A minibinder for a bacterial PTS EIIB type-4 domain-containing protein

Target sequence: MILLLRVDHRLLHGQVAFSWIQNLGADCILIANDSVVNDELRKTTMKLAKPQEVKLVIKNIEDSIQALKSGVTDKYKLFIVVESVEDAYKIAKEVDEIKQINLGGLKARENSRNISKAVNLLEEEENLLKELQSLGIEIEIRQVANDTKVLYR

Starting binder, 66 residues: STEKKLEVIEQILEYGRVNQGEDDAELRELGERAYRYYFLGEKVPLENFDDSVAEDREEERRRLLQ

Structure prediction before any mutation:
Amino acid sequence: MILLLRVDHRLLHGQVAFSWIQNLGADCILIANDSVVNDELRKTTMKLAKPQEVKLVIKNIEDSIQALKSGVTDKYKLFIVVESVEDAYKIAKEVDEIKQINLGGLKARENSRNISKAVNLLEEEENLLKELQSLGIEIEIRQVANDTKVLYR
Amino acid sequence: STEKKLEVIEQILEYGRVNQGEDDAELRELGERAYRYYFLGEKVPLENFDDSVAEDREEERRRLLQ
């Protein structure tokens, strides 16, 4: 069961990750990312940093989509994390069970619009989010699980 | 080698500090787990999704063949 798809440019990090895992009751994390799968330093850092009782799976975007569509993930309380709006879009377009996307952290970049304390969006990212909304997907903004949910408009 | 292991641990800690924003307590925990992994042989495997659906089918097939 997919509990949440979160966008966070730092992927899995410290106190924020524990907040979400505990609040969601997740027993499994999927890090869906095309570069981390080939980066032994980042993979090792993540598996050393995760909560011990929680399963951590790292796959590229295409393999993540195939796993989610195949049903092998159905038995898990699954928390999915991606680093960009584009990656969230690729997954959500293919996986019908995704009805909610959390914008957790996207750093300021040239020409980005500040949406919240931790979230900055480029125009092309906003276009993708509006398309997802037109498909009935809720886009929410929260950095930590205990924050008040704010809907993206 | 010992020197190479220490270099890798320093890279892990720097990644945690710079790219993930880990605080001092989080970096201490990360460093302790990295030390246990590289110097004490503690296993921290990268996991995959359980394919128990296939295992359940194999067990059911085995049961039917009894």
């Amino acid at each position: 069961m997919i509990l949440l798809l979160r966008v966070d440019h730092r992927l899995l990090h410290g106190q924020v990750a524990f907040s979400w895992i505990q609040n969601l009751g997740a027993d499994c994390i999927l890090i869906a990312n095309d570069s981390v799968v080939n980066d032994e330093l980042r993979k090792t850092t993540m598996k050393l940093a995760k909560p011990q009782e929680v399963k951590l799976v790292i796959k590229n975007i295409e393999d993540s989509i195939q796993a989610l569509k195949s049903g092998v993930t159905d038995k898990y309380k699954l928390f999915i994390v991606v680093e960009s709006v584009e990656d969230a879009y690729k997954i959500a377009k293919e996986v019908d069970e995704i009805k909610q996307i959390n914008l957790g952290g996207l750093k300021a970049r040239e020409n980005s619009r500040n949406i919240s304390k931790a979230v900055n969006l480029l125009e092309e990212e906003e276009n993708l989010l509006k398309e997802l909304q037109s498909l009935g997907i809720e886009i929410e903004i929260r950095q930590v699980a205990n924050d008040t949910k704010v809907l993206y408009r | 080698s010992t020197e190479k292991k220490l270099e890798v641990i320093e890279q892990i800690l720097e990644y945690g500090r710079v790219n993930q924003g880990e605080d001092d307590a989080e970096l201490r925990e990360l460093g302790e787990r990295a030390y246990r992994y590289y110097f004490l042989g503690e296993k921290v495997p990268l996991e995959n999704f359980d394919d128990s659906v296939a295992e359940d089918r194999e067990e059911e097939r085995r049961r039917l063949l009894q």

The site centres on a target helix that presents L41, T45 and L48 among the basic residues R42 and K47. It also takes in the target's R10 to Q15 segment, a strand running from K55 to K59, and a largely hydrophobic pocket that includes L30, V57, V72 and Y76. The starting binder lays its first two helices against the target helix, and the loop that follows runs along the strand and places binder F49 in the pocket.

The structures here are computed, and every effect on binding comes from a calculated interface score rather than an experiment. Each trial edits the incumbent, the best binder so far, and is compared with it.

1. The edit is Q to M at position 20, in helix 1, where glutamine lies against target H13 and hydrogen-bonds to the L12 backbone and, through its own backbone, to R10. Predicted affinity increases greatly, and the variant becomes the incumbent. Methionine packs against target L12 and A49 and forms a backbone-to-backbone hydrogen bond with G14. A flexible nonpolar chain probably suits these hydrophobic neighbours better than an amide does.

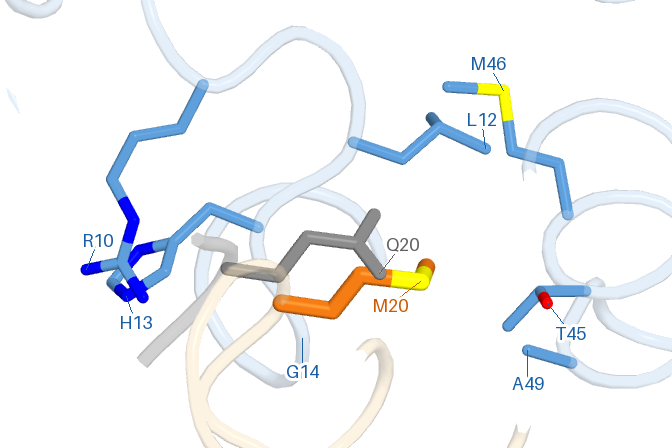
Q to M at position 20 near target L12, G14 and A49, with the old side chain gray, the new one orange and target residues blue. In every panel, a dashed line is a polar contact in that particular model; a bond that most other predictions lack is treated as absent in the text.

2. N becomes M at loop position 48, where asparagine hydrogen-bonds to target K59 and, by its backbone, to K55. The modelled interaction gets weaker, and the incumbent stands. Only the backbone bond survives, so the likely cost is the loss of a polar partner for target K59.

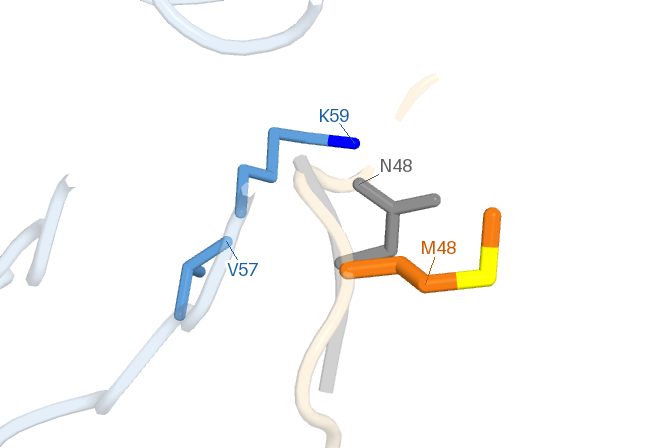
N to M at position 48, beside target V57 and K59.

3. V becomes D at loop position 44, replacing a side chain that rests on target K47 and L48. The edit is predicted to weaken binding and is dropped. Aspartate finds no lasting contact, and binder E47 stops packing against target K55. Despite the nearby lysine charge, this spot appears to favor nonpolar contact.

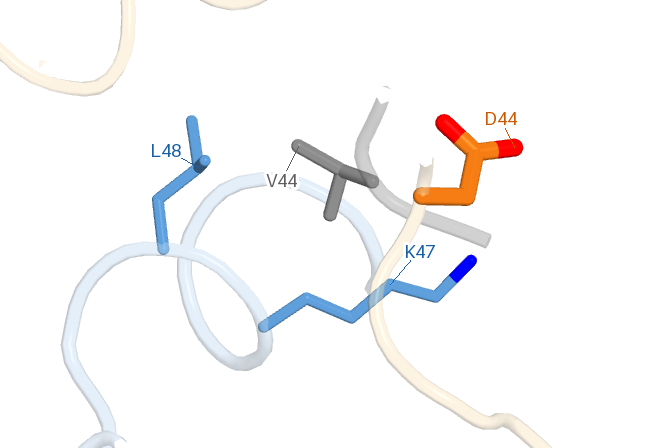
V to D at position 44, beside target K47 and L48.

4. The edit is D to G at loop position 51, where aspartate has no stable target partner. The variant is superior by the score and is carried forward. Glycine only grazes target K55, but binder Y37 gains a hydrogen bond and packing with target K47, and binder E26 packs against target Q15. Binder E47 and N48 lose hydrogen bonds to the strand. Glycine's backbone freedom may let the interface settle more favorably.

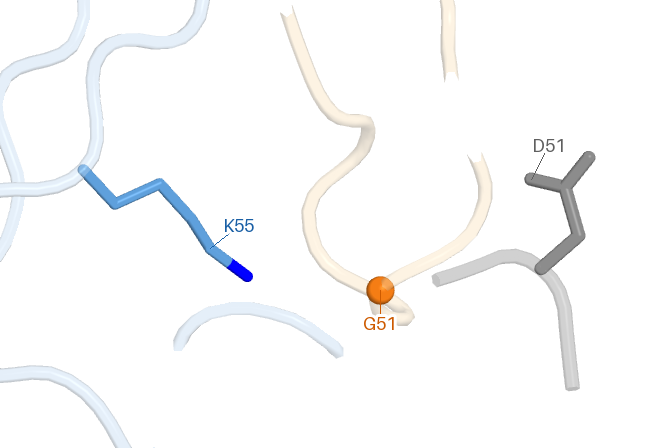
D to G at position 51 near target K55, with the old binder laid onto the new pose.

5. A becomes F at position 34, in helix 2, where alanine just reaches target L48. Predicted affinity decreases sharply, and alanine stays. The variant cannot be placed reliably on the target, so its contacts are unknown; there may be too little room for a ring.

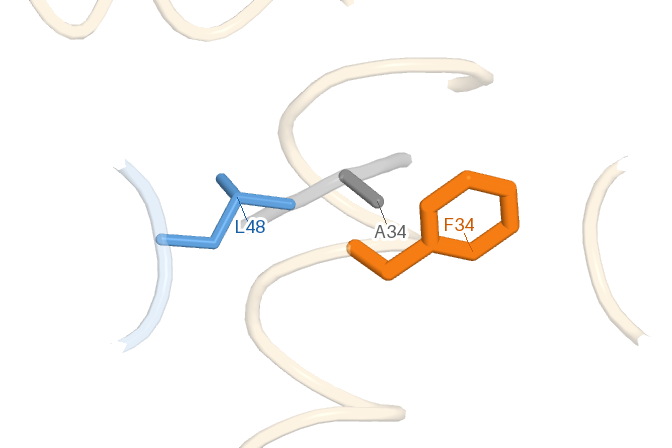
A to F at position 34, beside target L48.

6. Y becomes F at position 37, in helix 2. The tyrosine lies against target K47 and L48 and hydrogen-bonds to the lysine. The variant is inferior by the score and is set aside. Phenylalanine touches target T44 and L48 but no longer K47, suggesting that the hydroxyl secures the lysine contact.

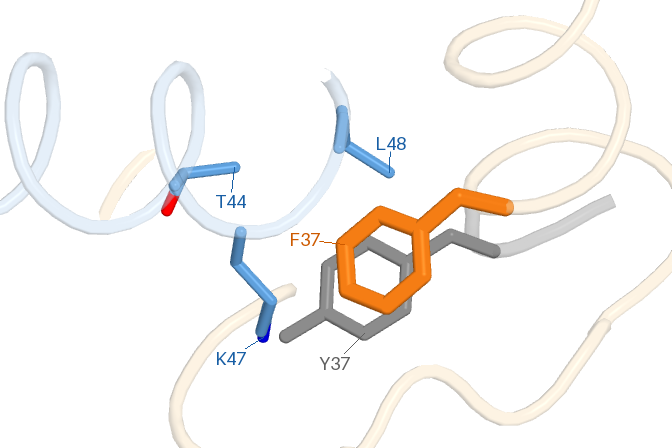
Y to F at position 37, with target T44, K47 and L48.

7. This trial combines A to R at position 34 with E to D at position 60, in helix 3. The alanine brushes target L48, and the glutamate forms a salt bridge with target K47. The modelled interaction gets much weaker, and neither edit is kept. No dependable pose emerges. Crowding by arginine and the shorter reach of aspartate are both plausible causes.

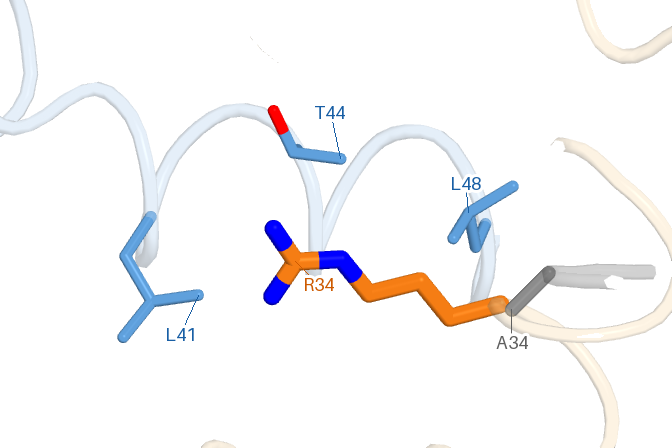
A to R at position 34, with target L41, T44 and L48.

8. I becomes L at position 12, and R becomes I at position 33. In helix 1, I12 contacts target T45; in helix 2, R33 lies on target L48 and hydrogen-bonds to the backbone of L48 and K50. The pair is predicted to weaken binding greatly and is discarded. Both new residues keep the packing, but the arginine's hydrogen bonds vanish, and contacts shift elsewhere. Isoleucine's inability to donate side-chain hydrogen bonds is a likely cause, though neither edit is tested alone.

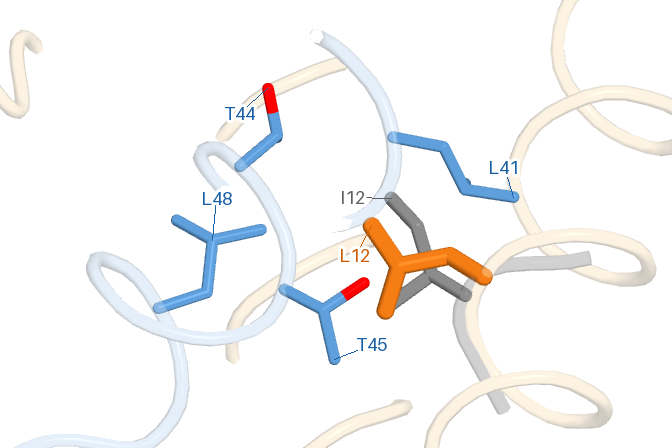
I to L at position 12, with target L41, T44, T45 and L48.

9. The edit is Y to R at position 38, in helix 2, where tyrosine lightly touches target T44. By the score the variant is far inferior, and the incumbent remains. Its pose is uncertain, and so slight an original contact does not explain the loss. The ring may support the binder's own fold.

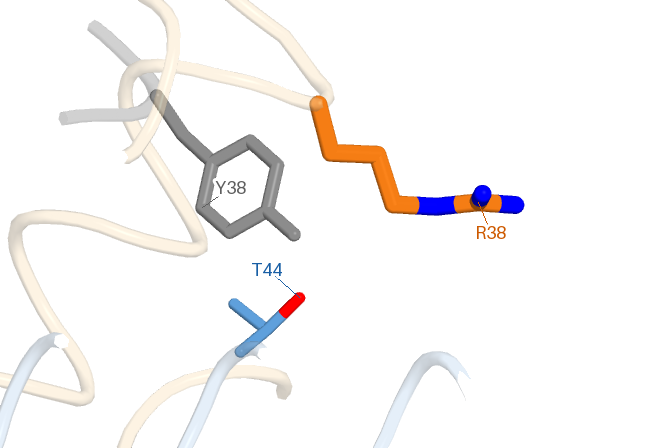
Y to R at position 38 near target T44, with the variant laid onto the earlier design's pose.

10. Q becomes Y at position 11, in helix 1, and G becomes Y at position 51. The glutamine rests on target L41, while the glycine skims target K55. Predicted affinity decreases steeply, so both edits are dropped. The model gives no trustworthy arrangement; bulk at either position or lost loop flexibility could be responsible.

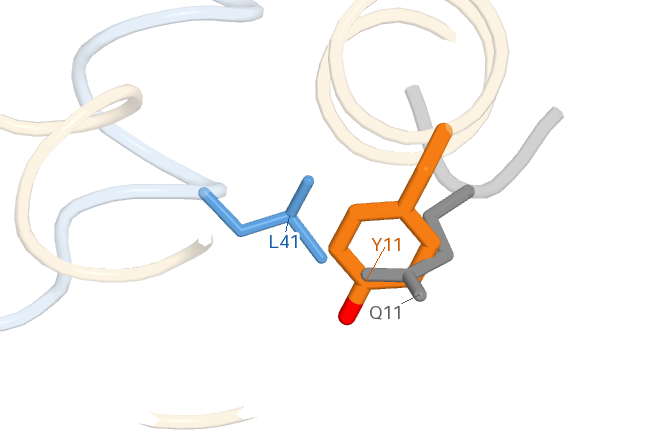
Q to Y at position 11 near target L41, with the variant laid onto the earlier design's pose.

11. In the loop, E becomes G at position 47 and F becomes Y at position 49. The glutamate forms a salt bridge with target K55, and the phenylalanine fills the hydrophobic pocket. The modelled interaction gets far weaker, leaving the incumbent in place. Glycine makes a backbone hydrogen bond with target L56, while tyrosine lacks the old contacts with target C28, L30, A67 and L78. The pocket probably accommodates a hydroxyl poorly, although the glycine may share the blame.

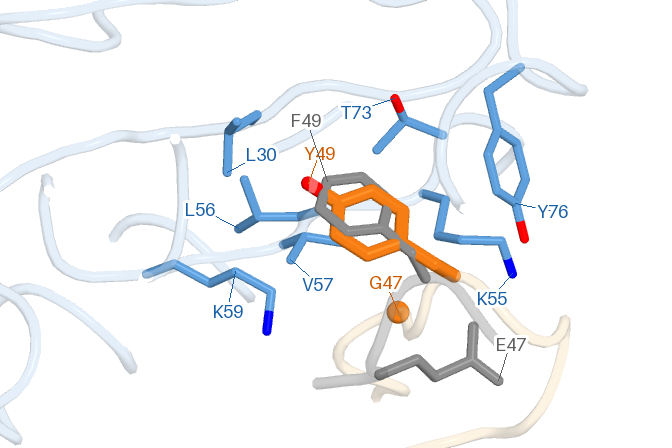
F to Y at position 49 and E to G at position 47, with target L30, K55, V57 and Y76.

12. E becomes Q at position 26, in helix 2, where glutamate touches and hydrogen-bonds to target Q15. Predicted affinity is essentially unchanged, and the incumbent is retained. Glutamine keeps the packing without the hydrogen bond, suggesting that neither that bond nor the charge adds much.

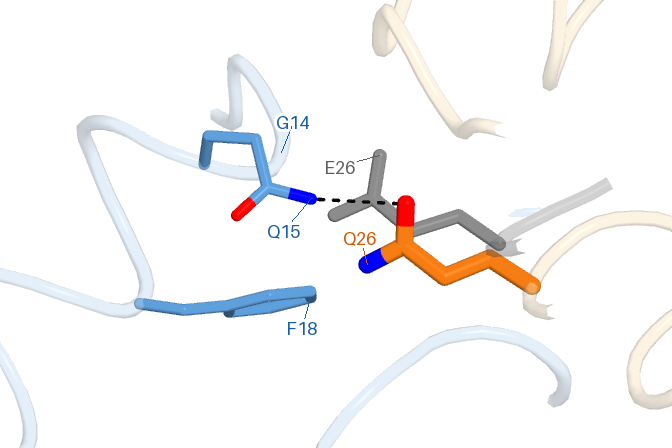
E to Q at position 26, with target G14, Q15 and F18.

13. The edit is E to Q at position 47, where glutamate lies along target K55 and pairs with its charge. The score is about level, so glutamate stays. Glutamine preserves the packing alone. The salt bridge seems dispensable, perhaps because water competes for both charges, and its loss is unlikely to explain trial 11.

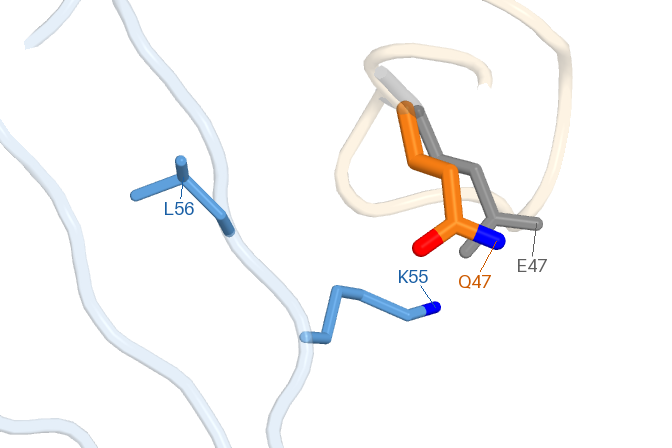
E to Q at position 47, beside target K55 and L56.

14. L becomes F at position 30, in helix 2, and E becomes Y at position 47. The leucine sits on target L48 and A49, and the glutamate pairs with target K55. Together the edits are predicted to weaken binding severely, and neither is adopted. Phenylalanine additionally reaches target T45, and tyrosine lies on target K55 with a backbone bond to L56. However, binder I12, M20 and Y37 lose packing with target T45, L12 and K47, respectively. Either ring, or both, may displace the binder.

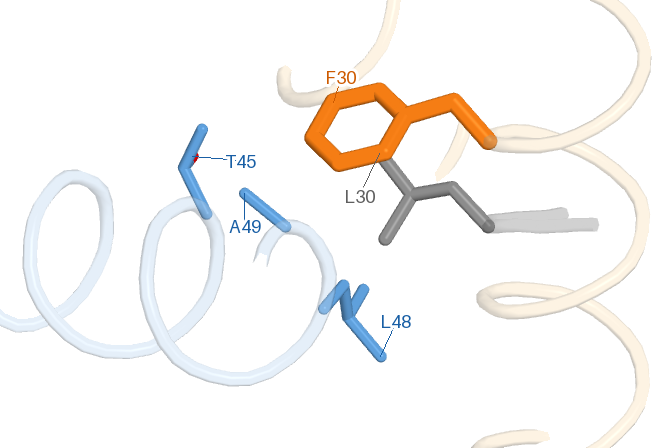
L to F at position 30, with target T45, L48 and A49.

15. E becomes F at position 22, in the loop after helix 1, where glutamate makes only glancing contact with target G14 and A49. The modelled interaction gets stronger, and the edit is kept. Phenylalanine packs against both residues, whose small size probably leaves a surface better suited to a flat ring than to a carboxylate.

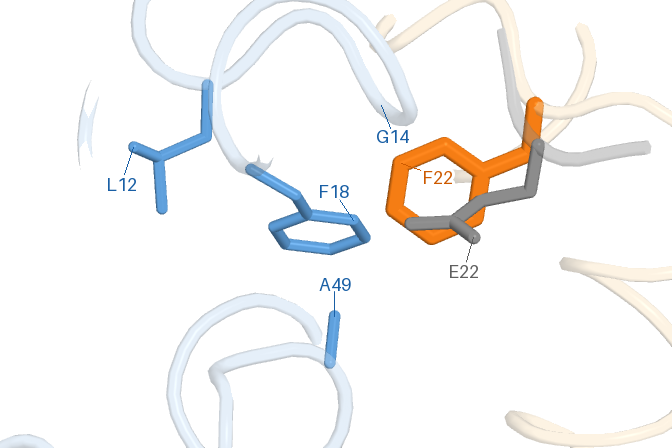
E to F at position 22, with target L12, G14, F18 and A49.

16. Y becomes Q at position 15, in helix 1, and R becomes D at position 57, in helix 3. The tyrosine contacts target R42 and T45, hydrogen-bonding to the former; binder R57 has no steady target partner. Predicted affinity increases, and both edits pass into the incumbent. Glutamine packs against target L41 and T45, and aspartate forms a salt bridge with target K47. Binder V18, N48 and E60 gain hydrogen bonds to target R10, K59 and T44, respectively. Charge reversal near the lysine plausibly helps, but the two contributions cannot be separated.

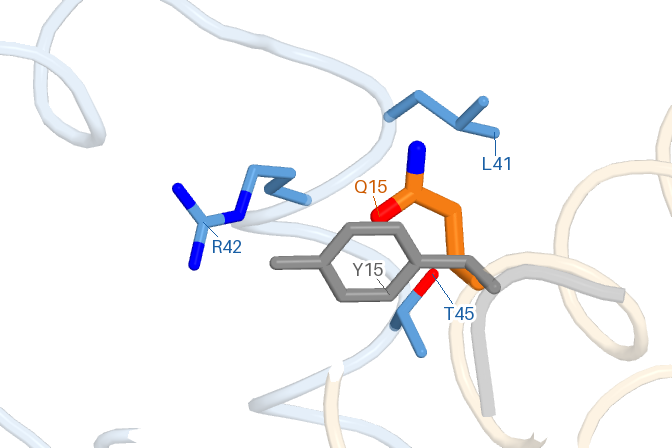
Y to Q at position 15, with target L41, R42 and T45.

The best design overall is that of trial 16, carrying Q15, M20, F22, G51 and D57. It is far superior to the start by the score, and its interface is predicted with confidence.

Final binder: STEKKLEVIEQILEQGRVNMGFDDAELRELGERAYRYYFLGEKVPLENFDGSVAEDDEEERRRLLQ

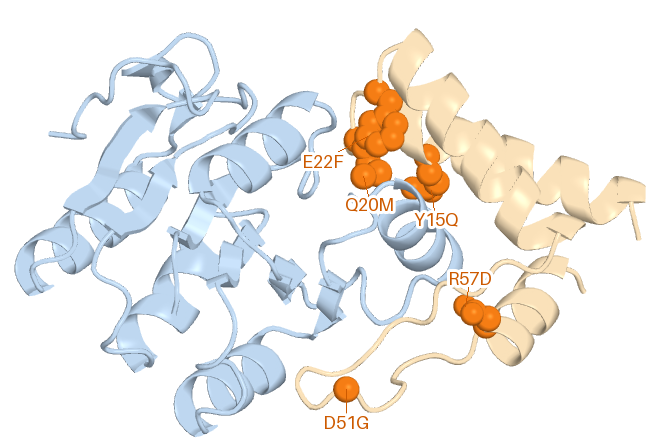
The final complex, with the target pale blue, the binder pale orange and side chains that differ from the start as orange spheres.

The predictions favor a binder with closely fitted nonpolar side chains: M20 and F22 around target L12, G14 and A49, and V44 against target K47. Binder F49 in the pocket and L30 on target L48 also appear worth keeping, though that evidence comes from paired edits. The favored polar groups are the binder's Y37 hydroxyl at target K47 and its N48 amide near target K59. Less certainly, they include binder R33 at the target backbone and acids at binder positions 57 and 60 facing K47.

Glycine is preferred at binder position 51, while positions 26 and 47 accept glutamate or glutamine about equally. The predictions argue against bulk at position 34, arginine at 38, aspartate at 44 and, probably, a hydroxyl on the ring that fills the pocket.